A minibinder against a YgiT-family protein from Streptococcus hyointestinalis

The surface that the binder covered was a mixed one, made of a short stretch of strand, some acidic loops and helices bearing exposed aromatic side chains. It belongs to a putative zinc finger/helix-turn-helix protein of the YgiT family from Streptococcus hyointestinalis. All the structures and outcomes here were computed, with binding predicted from how a model rated the interface, and none was measured.

Target sequence: METIIKEVPYSLLVGEDDEPVEVISPLRFNKETGEEVYDSDLYEVLNKKIRAEYCRRHHLILPEEIIAFRKQTGLSRKQLADILSTSDFHLELLEGGHFPKQEENVILKAIIKHPELIETYLSETKVSPEEKKAANY

Starting binder: SEEIRKLLKKVSKKSGIPVLNFYDKFLKSDKEDKIKIYNDLKEKMLKRLKSAPKEEYEEMLKYMEEVMEIFQEEIEQ

The two are predicted to dock like this:
């Protein structure tokens, strides 16, 4: 059986309020019948596009932006989770595409734009214990 | 039903997996694709469960079992 990939408009309901979000995304179709055939990789692409469009509408931080910030600063998930007053697991969910709470979104956007806001934390977590002991007195 | 959608929204929120979107696609699919969607979702949920902290593990397992039962009942037609 032969299939073809076509770019089509597709709509999903997103969030607590079932907001309809439409994107154009590639889907797989049976050439003979024209019916859609499930393709796991294409469906993941669709879901990512839907989430990204929702984030754009609601001014929410994207998972990629969180990941890039953590790698750029050298923070562990634990350290960034501490800054957000949340757990490692919750941060892992955010990096995986879970939508942030309003307070998390505000903090993340602020520190990504102005990393100096956490500069003391970054400095203290990157100094050796021996150096910190020497400075105490 | 509305109860099912409410459960799937809650699990989607707790797991970070778009379970409701999988369900909506599942309902529109033929039996062969329903099975593929079921197995794909099961794998994603098991992977997420393995990373769950101990204090959340049992709650997530319970939700996962409820979700998979809903999907499985629709396949067995």
């Amino acid at each position: 059986m032969e299939t073809i990939i076509k770019e089509v408009p597709y709509s999903l309901l997103v969030g607590e309020d079932d907001e309809p979000v439409e994107v154009i995304s590639p889907l797989r179709f049976n050439k003979e019948t024209g019916e859609e055939v499930y393709d796991s990789d294409l469906y993941e692409v669709l879901n990512k596009k839907i989430r990204a469009e929702y984030c754009r509408r609601h001014h929410l931080i994207l998972p990629e932006e969180i990941i890039a910030f953590r790698k750029q600063t050298g923070l562990s998930r634990k350290q960034l989770a501490d800054i957000l007053s949340t757990s490692d697991f919750h941060l892992e969910l955010l990096e995986g595409g879970h939508f942030p709470k309003q307070e998390e979104n505000v903090i993340l956007k602020a520190i990504i734009k102005h990393p100096e806001l956490i500069e003391t934390y970054l400095s203290e977590t990157k100094v050796s214990p021996e150096e910190k002991k020497a400075a105490n007195y | 039903s509305e109860e099912i959608r409410k459960l799937l929204k809650k699990v989607s929120k707790k797991s970070g997996i778009p379970v409701l979107n999988f369900y909506d696609k599942f309902l529109k699919s033929d039996k062969e694709d329903k099975i593929k969607i079921y197995n794909d979702l099961k794998e994603k949920m098991l992977k997420r469960l393995k990373s769950a902290p101990k204090e959340e593990y049992e709650e997530m397992l319970k939700y996962m079992e409820e979700v998979m039962e809903i999907f499985q009942e629709e396949i067995e037609q």

The binder had 77 residues and four helices. Helix 1 offered positive charges to the target's Glu16 and Asp18. Helix 2 lay against the target's Leu12, Tyr43 and Asn47, while helix 3 ran past its Tyr38, Ser40 and Glu44. The end of helix 3, the next loop and helix 4 gathered around the target's Phe89. Each design below made one edit to the current lead, initially the starting binder, and was compared with that lead.

Design 1. Phe22→Asn was strongly disfavored by the calculation. The binder's Phe22, in helix 2, had rested against the target's Tyr43, and with asparagine there the model could not place the binder reliably. A small polar amide is probably a poor substitute for a broad nonpolar ring beside a tyrosine.

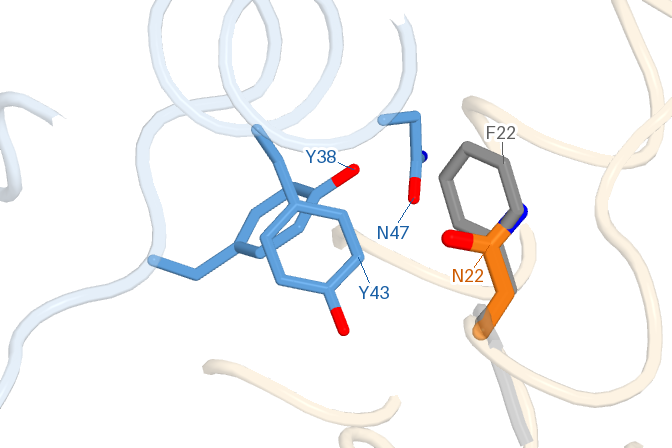
Phe22→Asn near the target's Tyr38, Tyr43 and Asn47, with the old side chain in gray, the new one in orange and target residues in blue. Dashes in these pictures mark polar contacts in a single prediction; the text goes by what most predictions agree on, which may be fewer bonds.

Design 2. With Lys44→Gly, predicted binding was far weaker. This helix 3 lysine had formed a salt bridge with the target's Glu44, and the variant had no dependable bound arrangement. Glycine removes the charge and also tends to loosen a helix, so either effect, or both, could have been responsible.

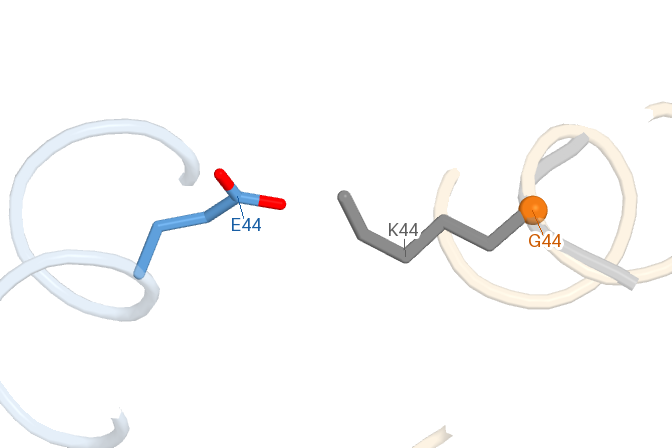
Lys44→Gly, laid onto the earlier design's pose, beside the target's Glu44.

Design 3. Lys28→Arg left predicted affinity about where it was. The lysine, in helix 2, had only grazed the target's Tyr10, whereas the longer arginine made a hydrogen bond to it. Elsewhere, the binder's Lys13 lost its salt bridge with the target's Glu16. The gain and loss may have offset each other, and the edit was not kept.

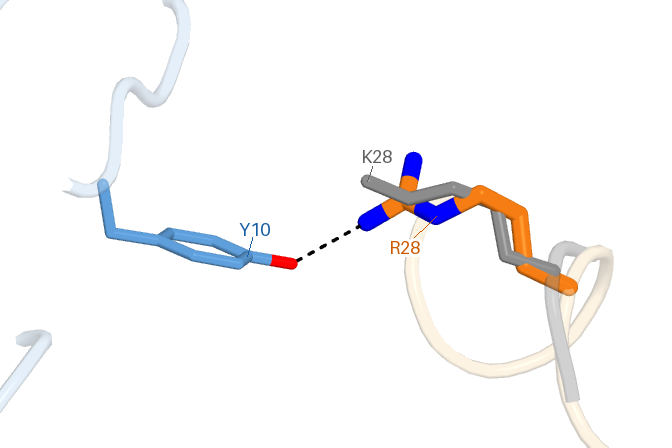
Lys28→Arg beside the target's Tyr10.

Design 4. Phe22→Ile underperformed the current lead in silico. Isoleucine hardly reached the target's Tyr43, where the phenyl ring had packed. The binder's Asn21 also lost its hydrogen bond to the target's Asn47, and its Lys25 came off the target's Tyr38. Being hydrophobic was apparently not enough at this position, and the ring's reach or flat shape seemed to matter too.

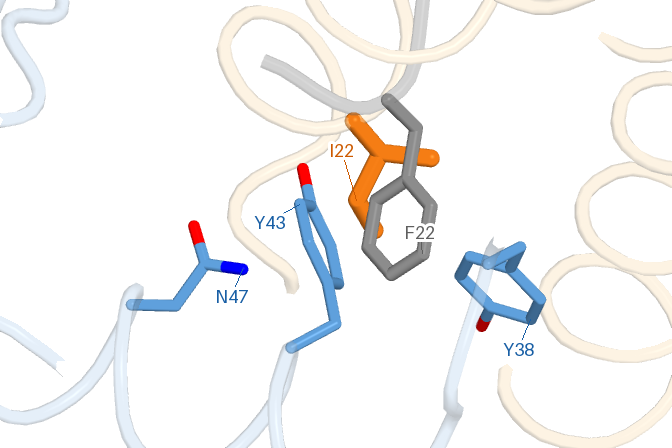
Phe22→Ile with the target's Tyr38, Tyr43 and Asn47.

Design 5. Predicted affinity fell sharply with Asp40→Leu. From helix 3, the aspartate had made hydrogen bonds to the target's Tyr38 and Ser40. Leucine is of similar size but has no polar atoms in its side chain to accept such bonds, which may explain why the model found no convincing complex.

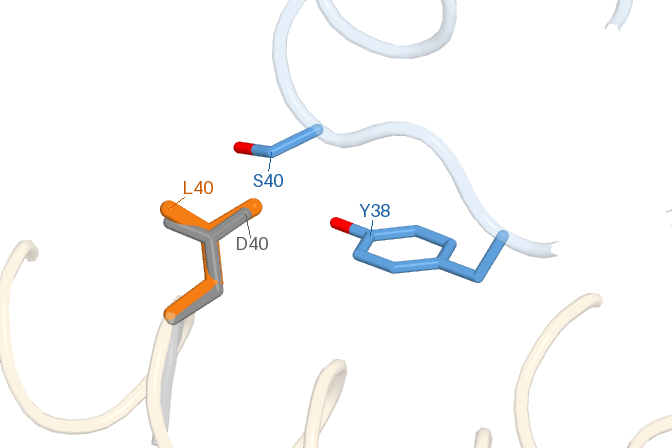
Asp40→Leu, laid onto the earlier design's pose, with the target's Tyr38 and Ser40.

Design 6. Arg5→Ala was inferior by the score. The arginine, in helix 1, had paired with the target's Asp18, and with alanine the binder's placement became uncertain. Alanine sits comfortably in helices, so the likelier cause was the loss of a long, positively charged side chain facing an acidic loop.

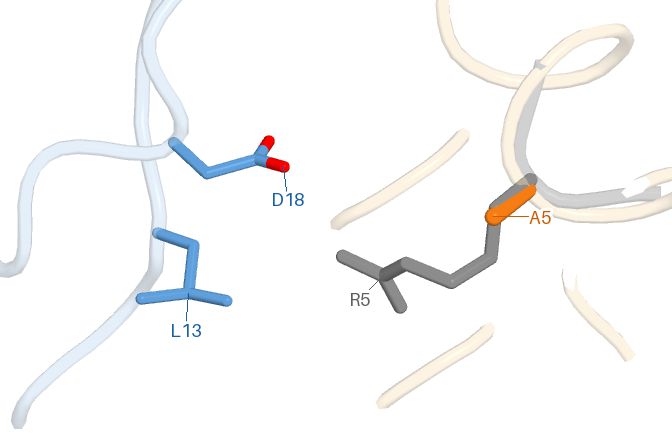
Arg5→Ala with the target's Leu13 and Asp18.

Design 7. Ile37→Phe made predicted binding much weaker. The isoleucine, in helix 3, had packed against the target's Tyr38, and the variant gave no trustworthy pose to inspect. Both side chains are nonpolar, so the difficulty was presumably one of shape, with the larger ring crowding either the tyrosine or the binder's own helices.

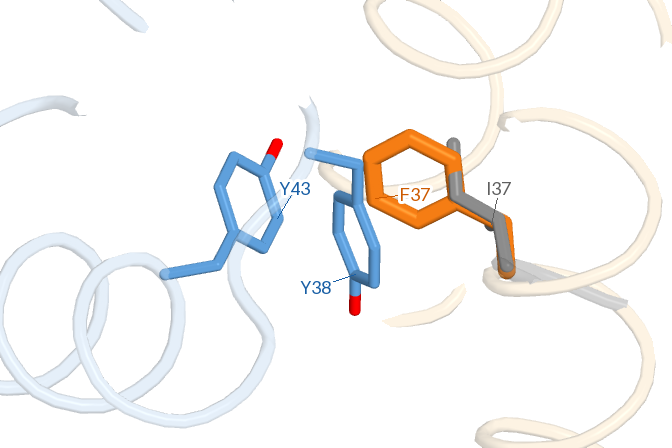
Ile37→Phe, laid onto the earlier design's pose, with the target's Tyr38 and Tyr43.

Design 8. Lys25→Met was favored by the calculation and became the current lead. The lysine, in helix 2, had formed a salt bridge with the target's Glu36 while lying against its Tyr38 and Tyr43. Methionine packed on all three. Meanwhile the binder's Lys28 took over the salt bridge, and its Asp40 settled against the target's Tyr38. In this setting, an uncharged chain may have suited the two rings while a neighbor met the acid.

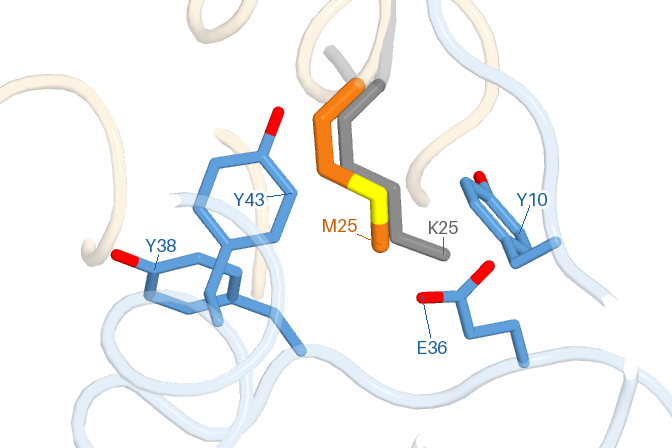
Lys25→Met with the target's Tyr10, Glu36, Tyr38 and Tyr43.

Design 9. Asp40→Tyr was far inferior by the score. The aspartate had been hydrogen bonded to the target's Tyr38 and Ser40 and packed on the former, and the variant could not be docked with confidence. Tyrosine can form hydrogen bonds, but only from the tip of a bulky ring. Together with the leucine result, this suggested a need for a compact, polar and perhaps negatively charged side chain.

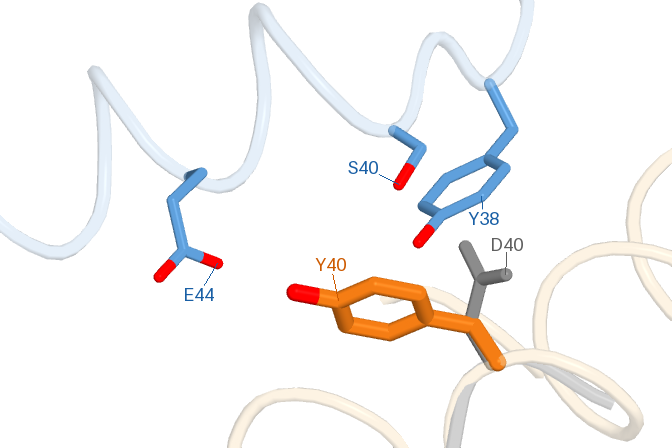
Asp40→Tyr, laid onto the earlier design's pose, with the target's Tyr38, Ser40 and Glu44.

Design 10. Glu56→Val performed about as well as the current lead in silico and was not adopted. The glutamate, in helix 4, had leaned on the target's Phe89, which the shorter valine only brushed. That contact seemed to contribute little, perhaps because other binder residues also surrounded the ring.

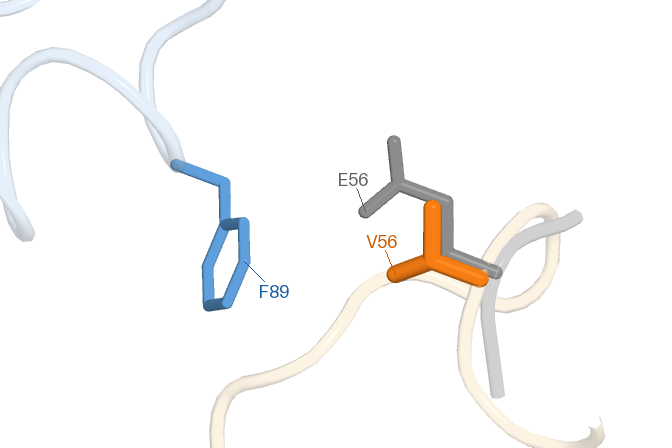
Glu56→Val beside the target's Phe89.

Design 11. With Asn21→Leu, predicted affinity rose steeply, and the edit was carried forward. The asparagine, in helix 2, had touched the target's Leu12, with a backbone hydrogen bond to its Tyr43 and a hydrogen bond to its Asn47. Leucine instead packed among the target's Tyr10, Leu12, Leu46 and Asn47, a largely nonpolar patch that an amide had probably filled poorly. The binder's Arg5 also gained packing and a hydrogen bond to the backbone at the target's Leu13. The gain came even though the binder's Met25 and Lys28 both lost hold of the target's Glu36.

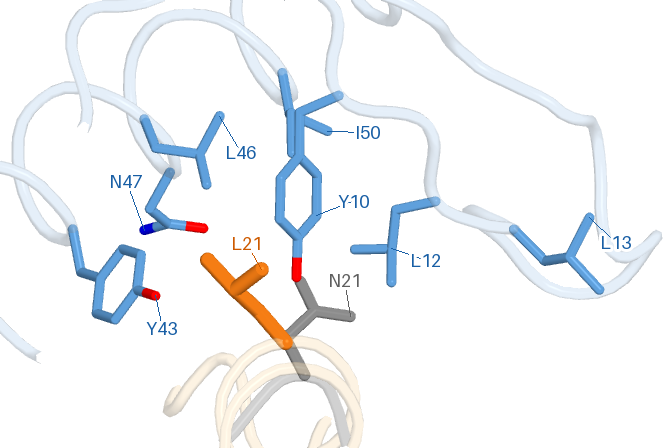
Asn21→Leu with the target's Tyr10, Leu12, Leu13, Tyr43, Leu46, Asn47 and Ile50.

Design 12. Pro18→Asn outperformed the current lead in silico and replaced it. In the loop before helix 2, the proline had simply packed on the target's Asn47. Asparagine kept that packing and added a hydrogen bond to the same residue and a backbone hydrogen bond to the target's Tyr43. These were the partners that position 21 had once bonded with, so the loop plausibly restored polar contacts while leucine kept the nonpolar ones. Farther away, the binder's Arg48 gained a salt bridge with the target's Glu92.

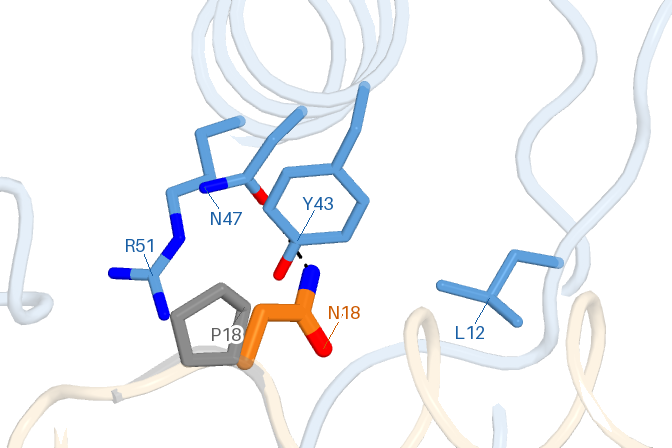
Pro18→Asn with the target's Leu12, Tyr43, Asn47 and Arg51.

Design 13. Phe22→Ile, now made in a binder carrying Asn18, Leu21 and Met25, was heavily disfavored by the calculation. The ring's packing on the target's Tyr43 gave way to no lasting contact at all, and the binder's Arg48 lost its bridge to the target's Glu92. The new neighbors evidently could not stand in for the phenylalanine.

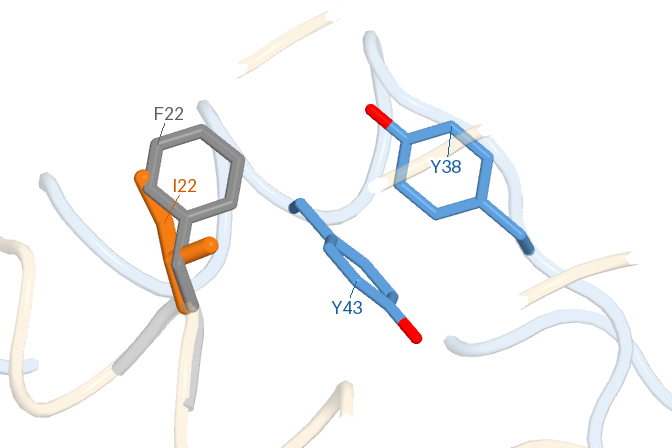
Phe22→Ile with the target's Tyr38 and Tyr43.

Design 14. Predicted binding was essentially unchanged by Lys9→Arg, so lysine stayed. Both side chains reached from helix 1 to form a salt bridge with the target's Asp18. Lysine also donated a hydrogen bond to the backbone of the target's Glu16, whereas arginine packed against that residue, and the distant bridge from the binder's Arg48 to the target's Glu92 disappeared. Either positive charge appeared to serve.

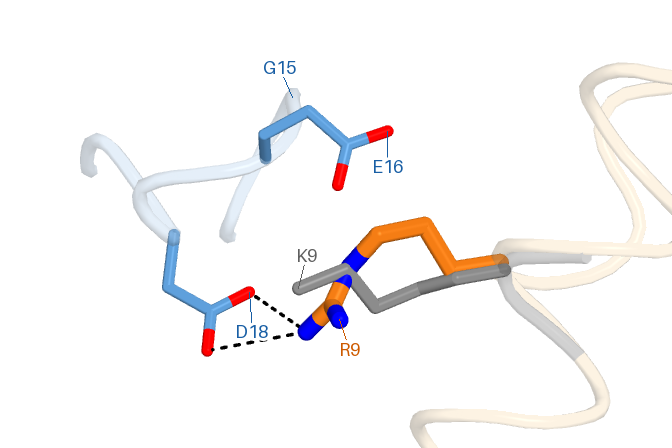
Lys9→Arg with the target's Gly15, Glu16 and Asp18.

Design 15. Met25→Lys, a return to the starting residue, was about level by the score, and methionine was retained. By now the methionine packed only on the target's Tyr43, while lysine touched both Tyr38 and Tyr43 and regained the salt bridge with the target's Glu36. Methionine's earlier advantage therefore seemed to depend on context, and may have faded as its own contacts dwindled after the edits at positions 21 and 18.

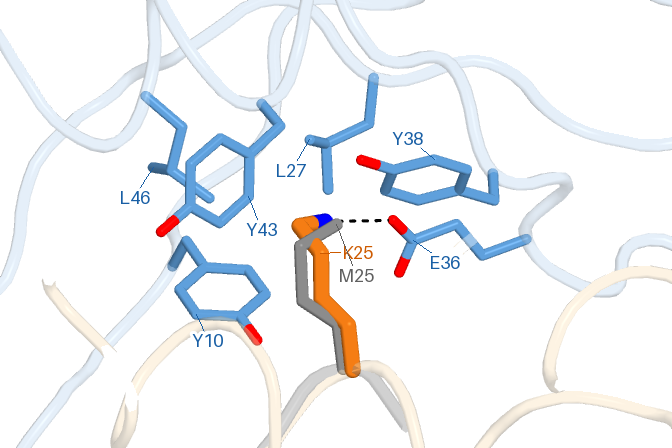
Met25→Lys with the target's Tyr10, Leu27, Glu36, Tyr38, Tyr43 and Leu46.

Design 16. Leu21→His sent predicted affinity down steeply. In the current lead, leucine nestled among the target's Tyr10, Leu12, Tyr43, Leu46, Asn47 and Ile50. Histidine kept only the packing on Leu12, and made hydrogen bonds to the target's Asn47 and Leu13 backbone. The binder's Arg5 lost its contacts with Leu13, and its Asn18 lost the backbone bond to Tyr43. New hydrogen bonds apparently could not repay the loss of nonpolar packing.

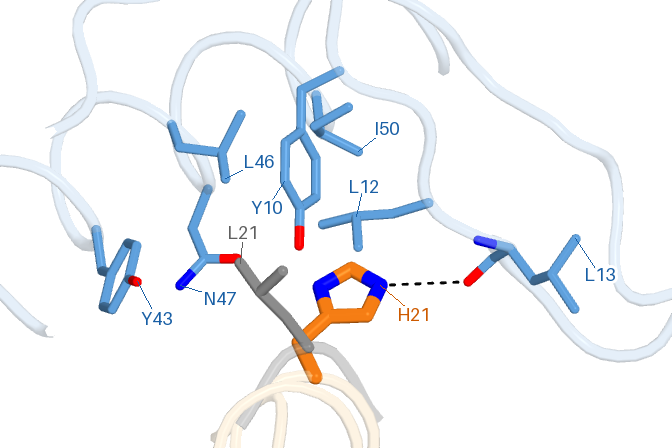
Leu21→His with the target's Tyr10, Leu12, Leu13, Tyr43, Leu46, Asn47 and Ile50.

Design 17. Leu21→Asn, another reversion, underperformed badly in silico. Asparagine resumed its original contacts with the target's Leu12, Tyr43 and Asn47 but gave up the wider packing. The binder's Arg5 and Asn18 suffered the same losses as with histidine, although its Met25 returned to the target's Glu36. Two different polar residues had now pointed to the same inference, that this pocket prefers a hydrophobic occupant.

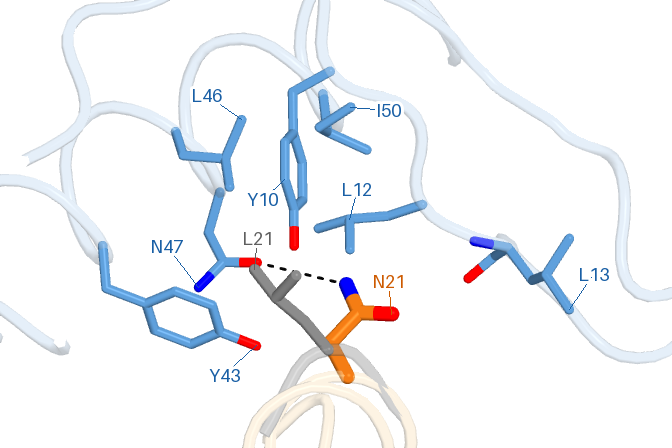
Leu21→Asn with the target's Tyr10, Leu12, Leu13, Tyr43, Leu46, Asn47 and Ile50.

Design 18. Glu56→Asp was neither favored nor disfavored by the calculation and was not kept. The glutamate by then only skimmed the target's Phe89, and the shorter aspartate made no persistent contact with the target. As with valine, this position in helix 4 behaved like a tolerant edge of the interface.

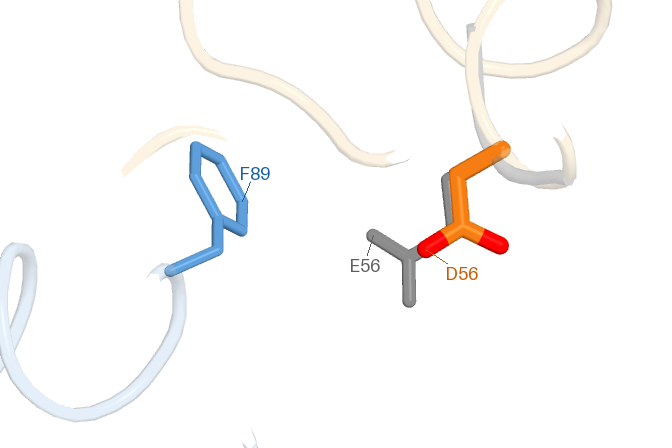
Glu56→Asp beside the target's Phe89.

The best binder overall was design 12, which carried Pro18→Asn + Asn21→Leu + Lys25→Met. Its predicted binding was far stronger than that of the starting binder, and its interface was modelled with confidence.

Final binder: SEEIRKLLKKVSKKSGINVLLFYDMFLKSDKEDKIKIYNDLKEKMLKRLKSAPKEEYEEMLKYMEEVMEIFQEEIEQ

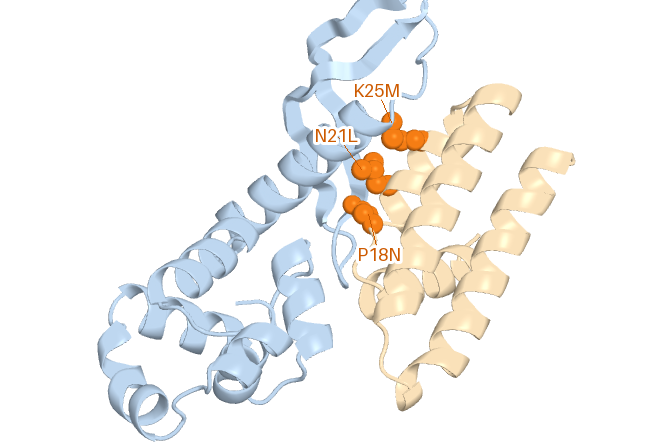
The whole final complex, with the target in pale blue, the binder in pale orange and the side chains that differ from the start as orange spheres.

So what did this target want from a binder? Above all, the predictions favored a hydrophobic pair in helix 2, with leucine at position 21 filling the pocket lined by the target's Tyr10, Leu12, Leu46 and Ile50, and phenylalanine at 22 against its Tyr43. Just before them, they preferred asparagine to proline at 18, where it could hydrogen bond with the target's Tyr43 and Asn47. In helix 3, they favored isoleucine at 37 and a compact aspartate at 40, both facing the target's Tyr38.

Around that center, the predictions favored keeping positive charge opposite the target's acids, with the binder's Arg5 facing Asp18 and its Lys44 facing Glu44. Lysine or arginine served equally at positions 9 and 28, as did methionine or lysine at 25 in the final setting, and position 56 accepted both substitutes tried. The binder's Arg48, Ser51, Ala52, Pro53 and Met60 covered the target's Phe89, but they were never edited, so their importance remained untested.

The changes to avoid, by these predictions, were polar residues at 21, smaller nonaromatic ones at 22, a bulky ring at 37, leucine or tyrosine at 40, and stripping away the charged side chains at 5 or 44.